# Substitutions in a minibinder against an Acinetobacter pilus chaperone

A phenylalanine, one of a run of alternating hydrophobic residues along a β-strand, marked the site examined on the Acinetobacter pili assembly chaperone N-terminal domain-containing protein. All structures and outcomes here were computed rather than measured, and real binding may differ.

Target sequence: MKKIIAFLVSSLCYASASYAGVSIDPVQMYINSQAKQRTTTLTLESTDETEAKIFEIKAFKWTQQGNGENVLVPDDTLILNPKNFILQPNGKQTIRVGFNRPLESVLTGNQEGAWRILVEEIPQAVKETSVNFLLSFNLPLFVGKQEDTNVKFNIENNRLVAQNQANSHVQINNLKIVDANKKEVFKADTMAYLLAKMNYSYELNGTKIADPKKYTVQFFTDKNDNMVELKFSD

Starting 72-residue binder: MADKYDLHVEVRNLETGELVVERDLTIDTSEIDIPPDDPLPKGTYTIRLLVENLPPGKPKPVDFKPRLPRAD

Modelled complex:
Amino acid sequence: MKKIIAFLVSSLCYASASYAGVSIDPVQMYINSQAKQRTTTLTLESTDETEAKIFEIKAFKWTQQGNGENVLVPDDTLILNPKNFILQPNGKQTIRVGFNRPLESVLTGNQEGAWRILVEEIPQAVKETSVNFLLSFNLPLFVGKQEDTNVKFNIENNRLVAQNQANSHVQINNLKIVDANKKEVFKADTMAYLLAKMNYSYELNGTKIADPKKYTVQFFTDKNDNMVELKFSD
Amino acid sequence: MADKYDLHVEVRNLETGELVVERDLTIDTSEIDIPPDDPLPKGTYTIRLLVENLPPGKPKPVDFKPRLPRAD
């Protein structure tokens, strides 16, 4: 009896220090052109939520400039069903995302296309002075054929330039440059997406790479579980 | 390897519609202090957390505890 009461009090105190949110699956969506797939799904689940939430969903075509800068353009050719919904406490909502036409008419050549799906919570009326939290998600959708990681690195104009040689994206995270003794001399602060055949430029923040041949680039990707290690290209 | 989340944070006064704080953060915890520039007036506010570039892998609850600068 006493141990159960003490445990319940501890659990209540611990629970009062946390917020329940939304679980989202998947965090990156794929429509596989090799499987003649035209749609995929995204699921939101309310976790320990006491109130309903209202969401709207929008789609953007995603491209990149030469330095990796993202460009998002509203795109109403991508079908979203539903486009808005109420997520009940402890509820689930599945959203179907896709096209009503053959992928050949959507894609350019044999390159992967990219979109962003914005899942946005809508504010509700409030009764009193308060702070209200709203969640939004900006999720990638990749359409086409996935290729293995194929990235080259160079130093150009005192910047680290990654070049995606593949016809599909790569997400690069935890990027480091190490010297011949495996000592870290640079670490990137953020992850980067490189869309098919696109480049990305990292600021080196004062790091100087005088002789690239003496260094190694280490990183992880969304395509491999193991660290990738590469020399700079010529 | 620690998971990191890219957040775009907007704090809006719900009564006036004014955007009073806008920040880009990269975090590795569920607790978020939004650094105060100045104390915010007393009122009703929304904190919008735009989650971008989620780490790949199995789904996780998105469960944040943002803390605002103190209101008067």

In the starting model, binder residues Tyr45 to Val51 paired through backbone hydrogen bonds with target residues Ser130 to Asn138. Each round modified the best design so far and was compared with it.

## 1. R70I

Predicted affinity rose with R70I. Binder Arg70 had made no steady target contact, whereas Ile70 formed a backbone hydrogen bond with target Cys13. Nearby, binder Leu68 traded its contact with target Val131 for a backbone bond to Ala15, and binder Pro69 settled against target Tyr14. Isoleucine favors extended backbone geometry, which may have helped this second stretch pair with the target. The substitution was carried forward.

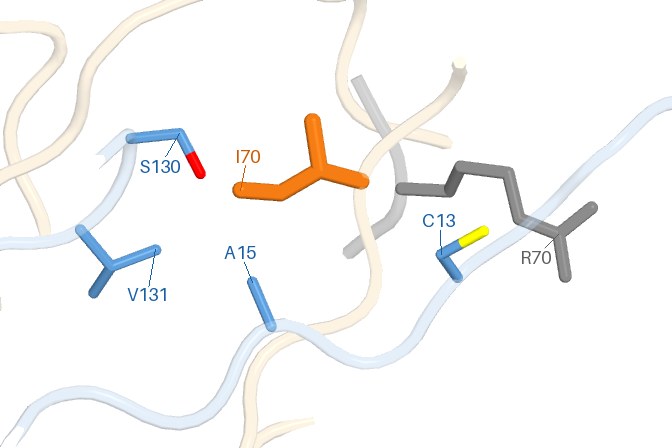
R70I, with the old side chain in gray, the new one in orange, and target Cys13, Ala15, Ser130 and Val131 in blue. The close-ups each come from a single predicted structure, whose polar contacts are dashed; the text goes by what most predictions agree on, which may be fewer bonds.

## 2. Y45Q

Y45Q caused a large predicted loss and was dropped. Binder Tyr45 had made backbone hydrogen bonds with target Ser130 and Asn132, but Gln45 kept only the latter. Binder Leu49 also lost contact with target Phe133. The aromatic residue, a good strand former, may have held this end of the pairing in place.

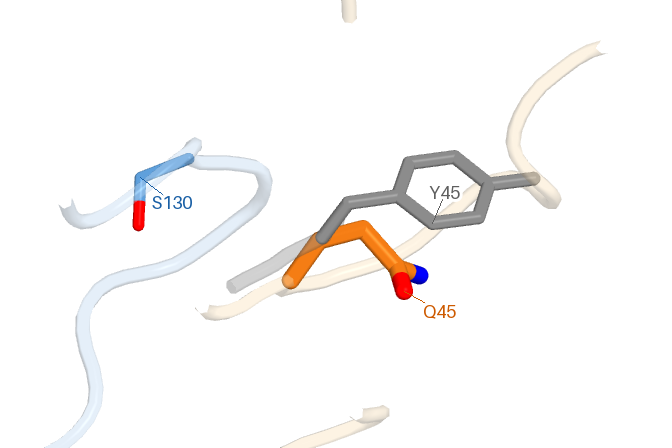
Y45Q beside target Ser130.

## 3. E22D/T46Q

The E22D/T46Q variant ranked higher and became the best design so far. Binder position 22 had no lasting target contact in either form, and Gln46 lay against target Leu134 as Thr46 had. Binder Arg48 lost its packing with target Glu120 and its hydrogen bonds to Ser136 and the Glu121 backbone. These contacts did not explain the gain, and neither substitution could be credited alone.

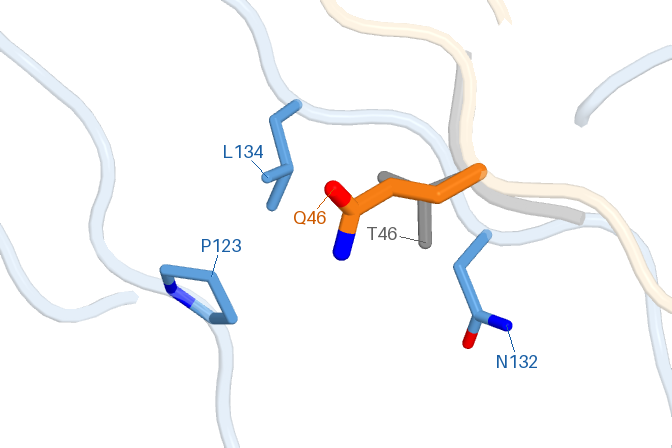
T46Q with target Pro123, Asn132 and Leu134.

## 4. D72L

With D72L, predicted affinity fell. The binder's terminal Asp72 had no steady partner, while Leu72 rested against target Cys13, and binder Arg48 regained contacts with target Glu120 and Glu121. The added contacts left the loss unexplained, although an exposed chain end may suit a charged residue better than a hydrophobic one. Asp72 was retained.

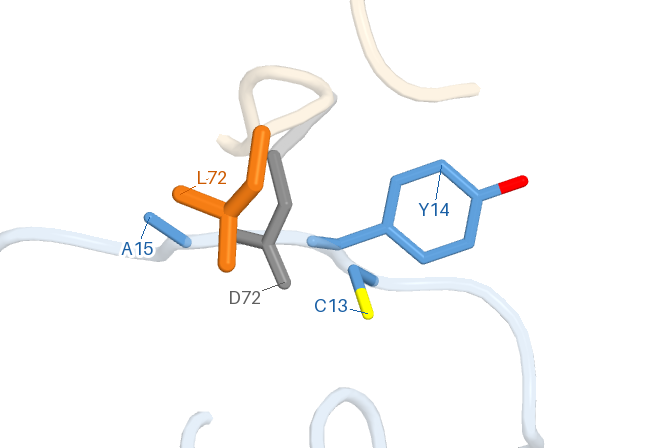
D72L near target Cys13, Tyr14 and Ala15, with the old binder superimposed on the new pose.

## 5. L14F/L68V

L14F/L68V was predicted to bind more weakly and was set aside. Binder Leu14 had only grazed target Asn132, whereas Phe14 packed against target Val126. Binder Val68 lacked the backbone bond that Leu68 had made with target Ala15, and neighboring Arg67 lost contact with target Ser16. Loosening of this stretch was a plausible cause, but the substitutions were not tested separately.

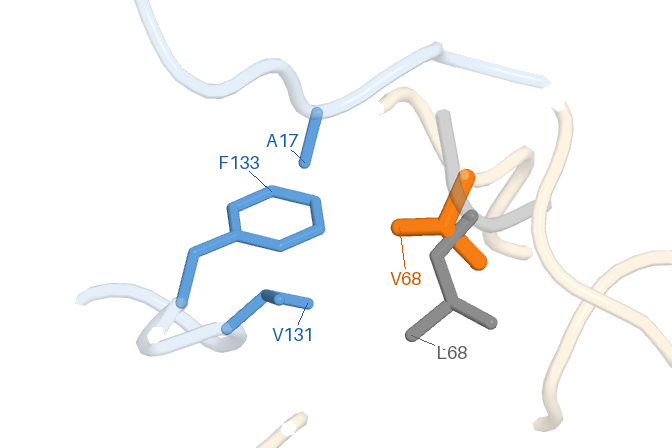
L68V with target Ala17, Val131 and Phe133, the old binder overlaid on the new pose.

## 6. L49N

Predicted affinity decreased with L49N, so Leu49 stayed. Binder Asn49 preserved the backbone bonds to target Leu134 and Ser136 but gave up leucine's packing against target Phe133 and Leu135. A polar amide was probably a poor match for these nonpolar neighbors, even with the strand pairing intact.

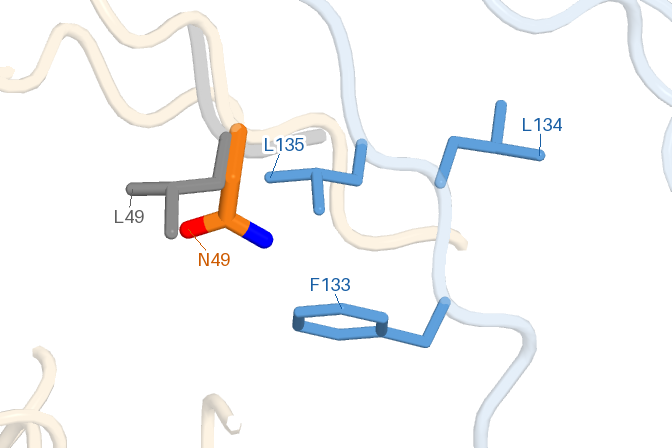
L49N alongside target Phe133, Leu134 and Leu135.

## 7. L50H

L50H ranked lower and was not kept. Binder Leu50 had spanned target Ser136, Phe137 and Asn138, while His50 reached only Ser136. Binder Phe64 also lost its contact with target Leu135. The flat, more polar imidazole appeared to cover this surface less well, and renewed hydrogen bonds from binder Arg48 did not make up the difference.

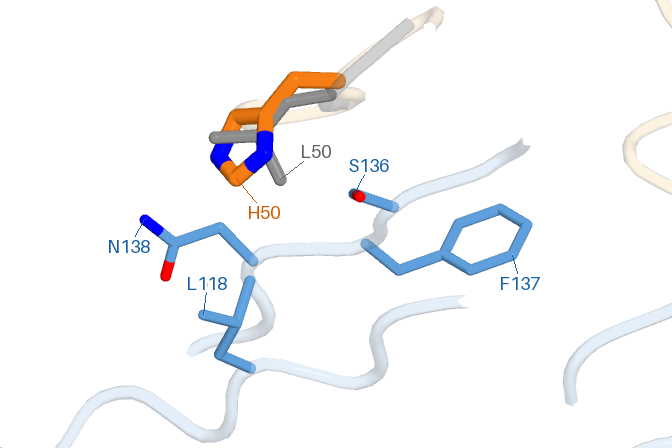
L50H with target Leu118, Ser136, Phe137 and Asn138.

## 8. F64G

Predicted affinity fell sharply with F64G, which was discarded. Binder Phe64 had packed from a loop against target Leu135. The glycine variant could not be placed reliably on the target, so its contacts were unknown. Removing the ring may have both cost hydrophobic burial and made the loop too flexible.

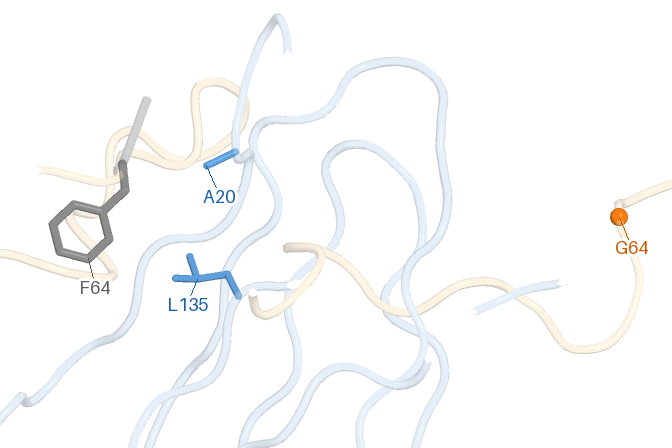
F64G near target Ala20 and Leu135, with the variant superimposed on the earlier design's pose.

## 9. L54M

L54M gave a predicted gain and was adopted. In the loop after the binder's pairing strand, Met54 kept leucine's contact with target Val27 and added a hydrogen bond from its backbone to target Gln171. The unbranched side chain may have let the loop settle while preserving hydrophobic contact. The same bond had appeared in the lower-ranked variants of rounds 5 and 6, so it did not by itself ensure a gain.

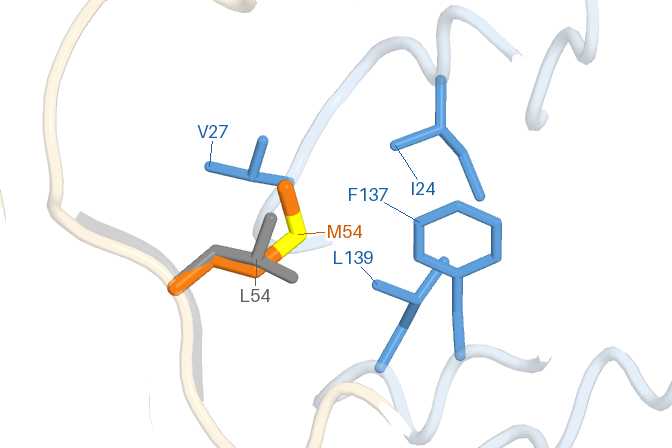
L54M among target Ile24, Val27, Phe137 and Leu139.

## 10. Q46Y/P59E

Q46Y/P59E brought a predicted loss, and neither substitution was retained. Binder Tyr46 kept the contact with target Leu134 and also reached Pro123. Binder Glu59 lost the contact that Pro59 had made with target Asp25, and binder Pro66 lost its backbone bond to target Ala17. Replacing a rigid proline with an acid near an aspartate could have been unfavorable, though a cost from the tyrosine could not be excluded.

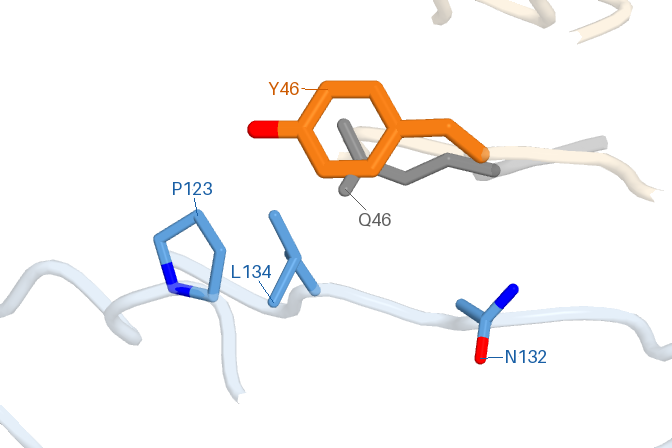
Q46Y beside target Pro123, Asn132 and Leu134.

## 11. T44K/E52F

Predicted affinity was essentially unchanged by T44K/E52F. Binder position 44 only brushed the target loop around Thr129 and Ser130, whether threonine or lysine. Binder Phe52, like Glu52, bonded to target Arg116 through its backbone. Neither side chain seemed to contribute much, although opposing effects could have cancelled. The pair was not carried forward.

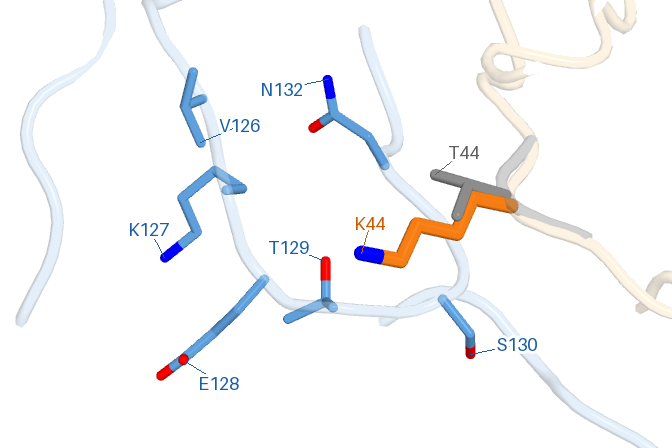
T44K with target residues Val126 to Ser130 and Asn132.

## 12. I47V

I47V ranked about level with the best design so far, which kept Ile47. Binder Val47 maintained the backbone bonds to target Asn132 and Leu134 and the packing against Phe133, but no longer reached Val131. Binder Leu68 took up that contact, perhaps offsetting the missing carbon. Elsewhere, backbone bonds to target Val22 and Ala17 disappeared and one to Ala15 formed.

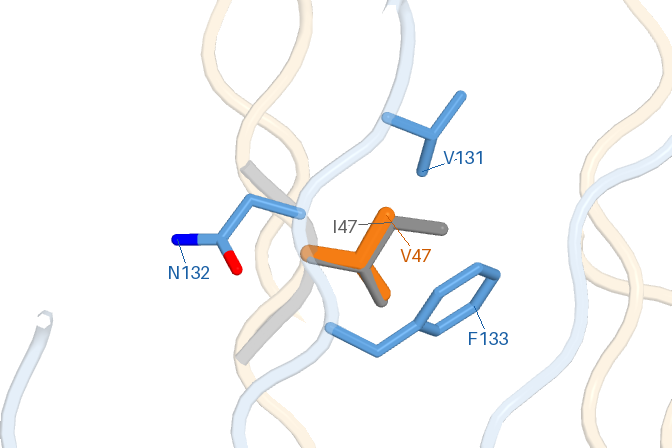
I47V next to target Val131, Asn132 and Phe133.

## 13. K4R

K4R made no appreciable difference to predicted affinity and was not adopted. Binder Arg4 added a hydrogen bond to the backbone of target Asp189 but, like Lys4, placed a positive charge close to target Lys187. Any repulsion there presumably persisted.

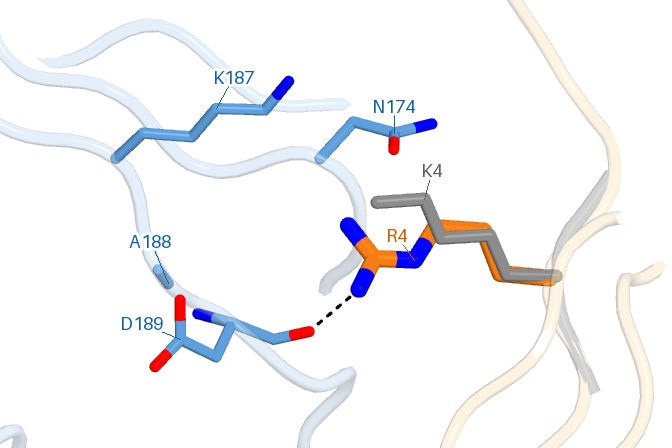
K4R near target Asn174, Lys187, Ala188 and Asp189.

## 14. Y45F/F64Q

Y45F/F64Q was predicted to bind far more weakly and was rejected. Binder Tyr45 had paired with target Ser130 and Asn132, and binder Phe64 had touched target Leu135, but the variant yielded no trustworthy arrangement for comparison. The resemblance to round 8 pointed toward loss of the Phe64 ring, although the effect of removing the Tyr45 hydroxyl was not isolated.

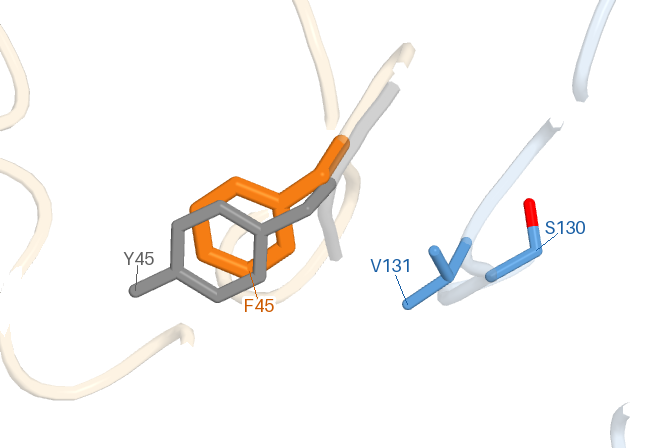
Y45F with target Ser130 and Val131.

## 15. P39T

The ranking held about steady with P39T, and the substitution was left out. Binder Pro39, in a loop, had no consistent target contact, while Thr39 lay against target Leu12. This contact apparently added little, or was offset by the loss of proline's rigidity.

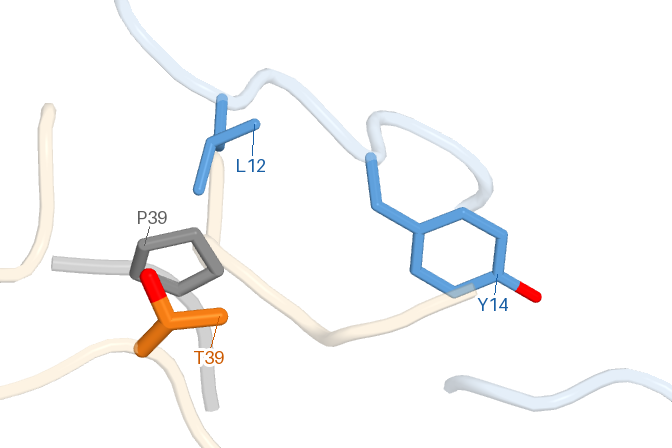
P39T beside target Leu12 and Tyr14.

## The final design and the target's preferences

The best design overall came from round 9 and carried E22D/T46Q/L54M/R70I. It ranked far higher than the start, and its interface was predicted with confidence.

Final sequence: MADKYDLHVEVRNLETGELVVDRDLTIDTSEIDIPPDDPLPKGTYQIRLLVENMPPGKPKPVDFKPRLPIAD

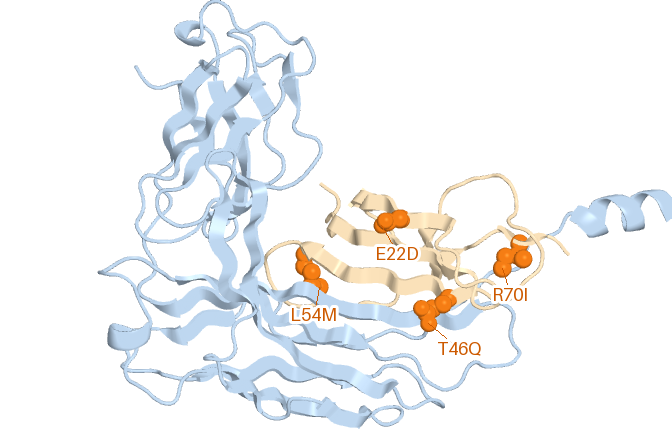
The whole final complex, with the target in pale blue, the binder in pale orange and the side chains that differ from the start as orange spheres.

The predictions favored a binder strand, residues 45 to 51, that paired with the target backbone and covered its hydrophobic side chains. Binder Ile47 and Leu49 met target Phe133, while binder Leu50 and Val51 met target Phe137. Leucine was preferred to the polar replacements tried at 49 and 50, and position 47 accepted either isoleucine or valine. Binder Arg48 formed a salt bridge with target Glu120, and binder Asn53 a hydrogen bond with target Arg116, though neither position was varied.

Around this core, the predictions favored a flexible hydrophobic methionine at binder position 54, Asp22 and Gln46 as a pair, and a strand-forming isoleucine at 70, although its bond to target Cys13 was not a steady feature of the final model. They also supported keeping binder Asp72 and, less certainly, Pro59 and Leu68. Extra peripheral contacts at binder positions 4, 39 and 72 brought no predicted gain. The clearest thing to avoid was a nonaromatic replacement for binder Tyr45 or Phe64, since every variant carrying one ranked far lower.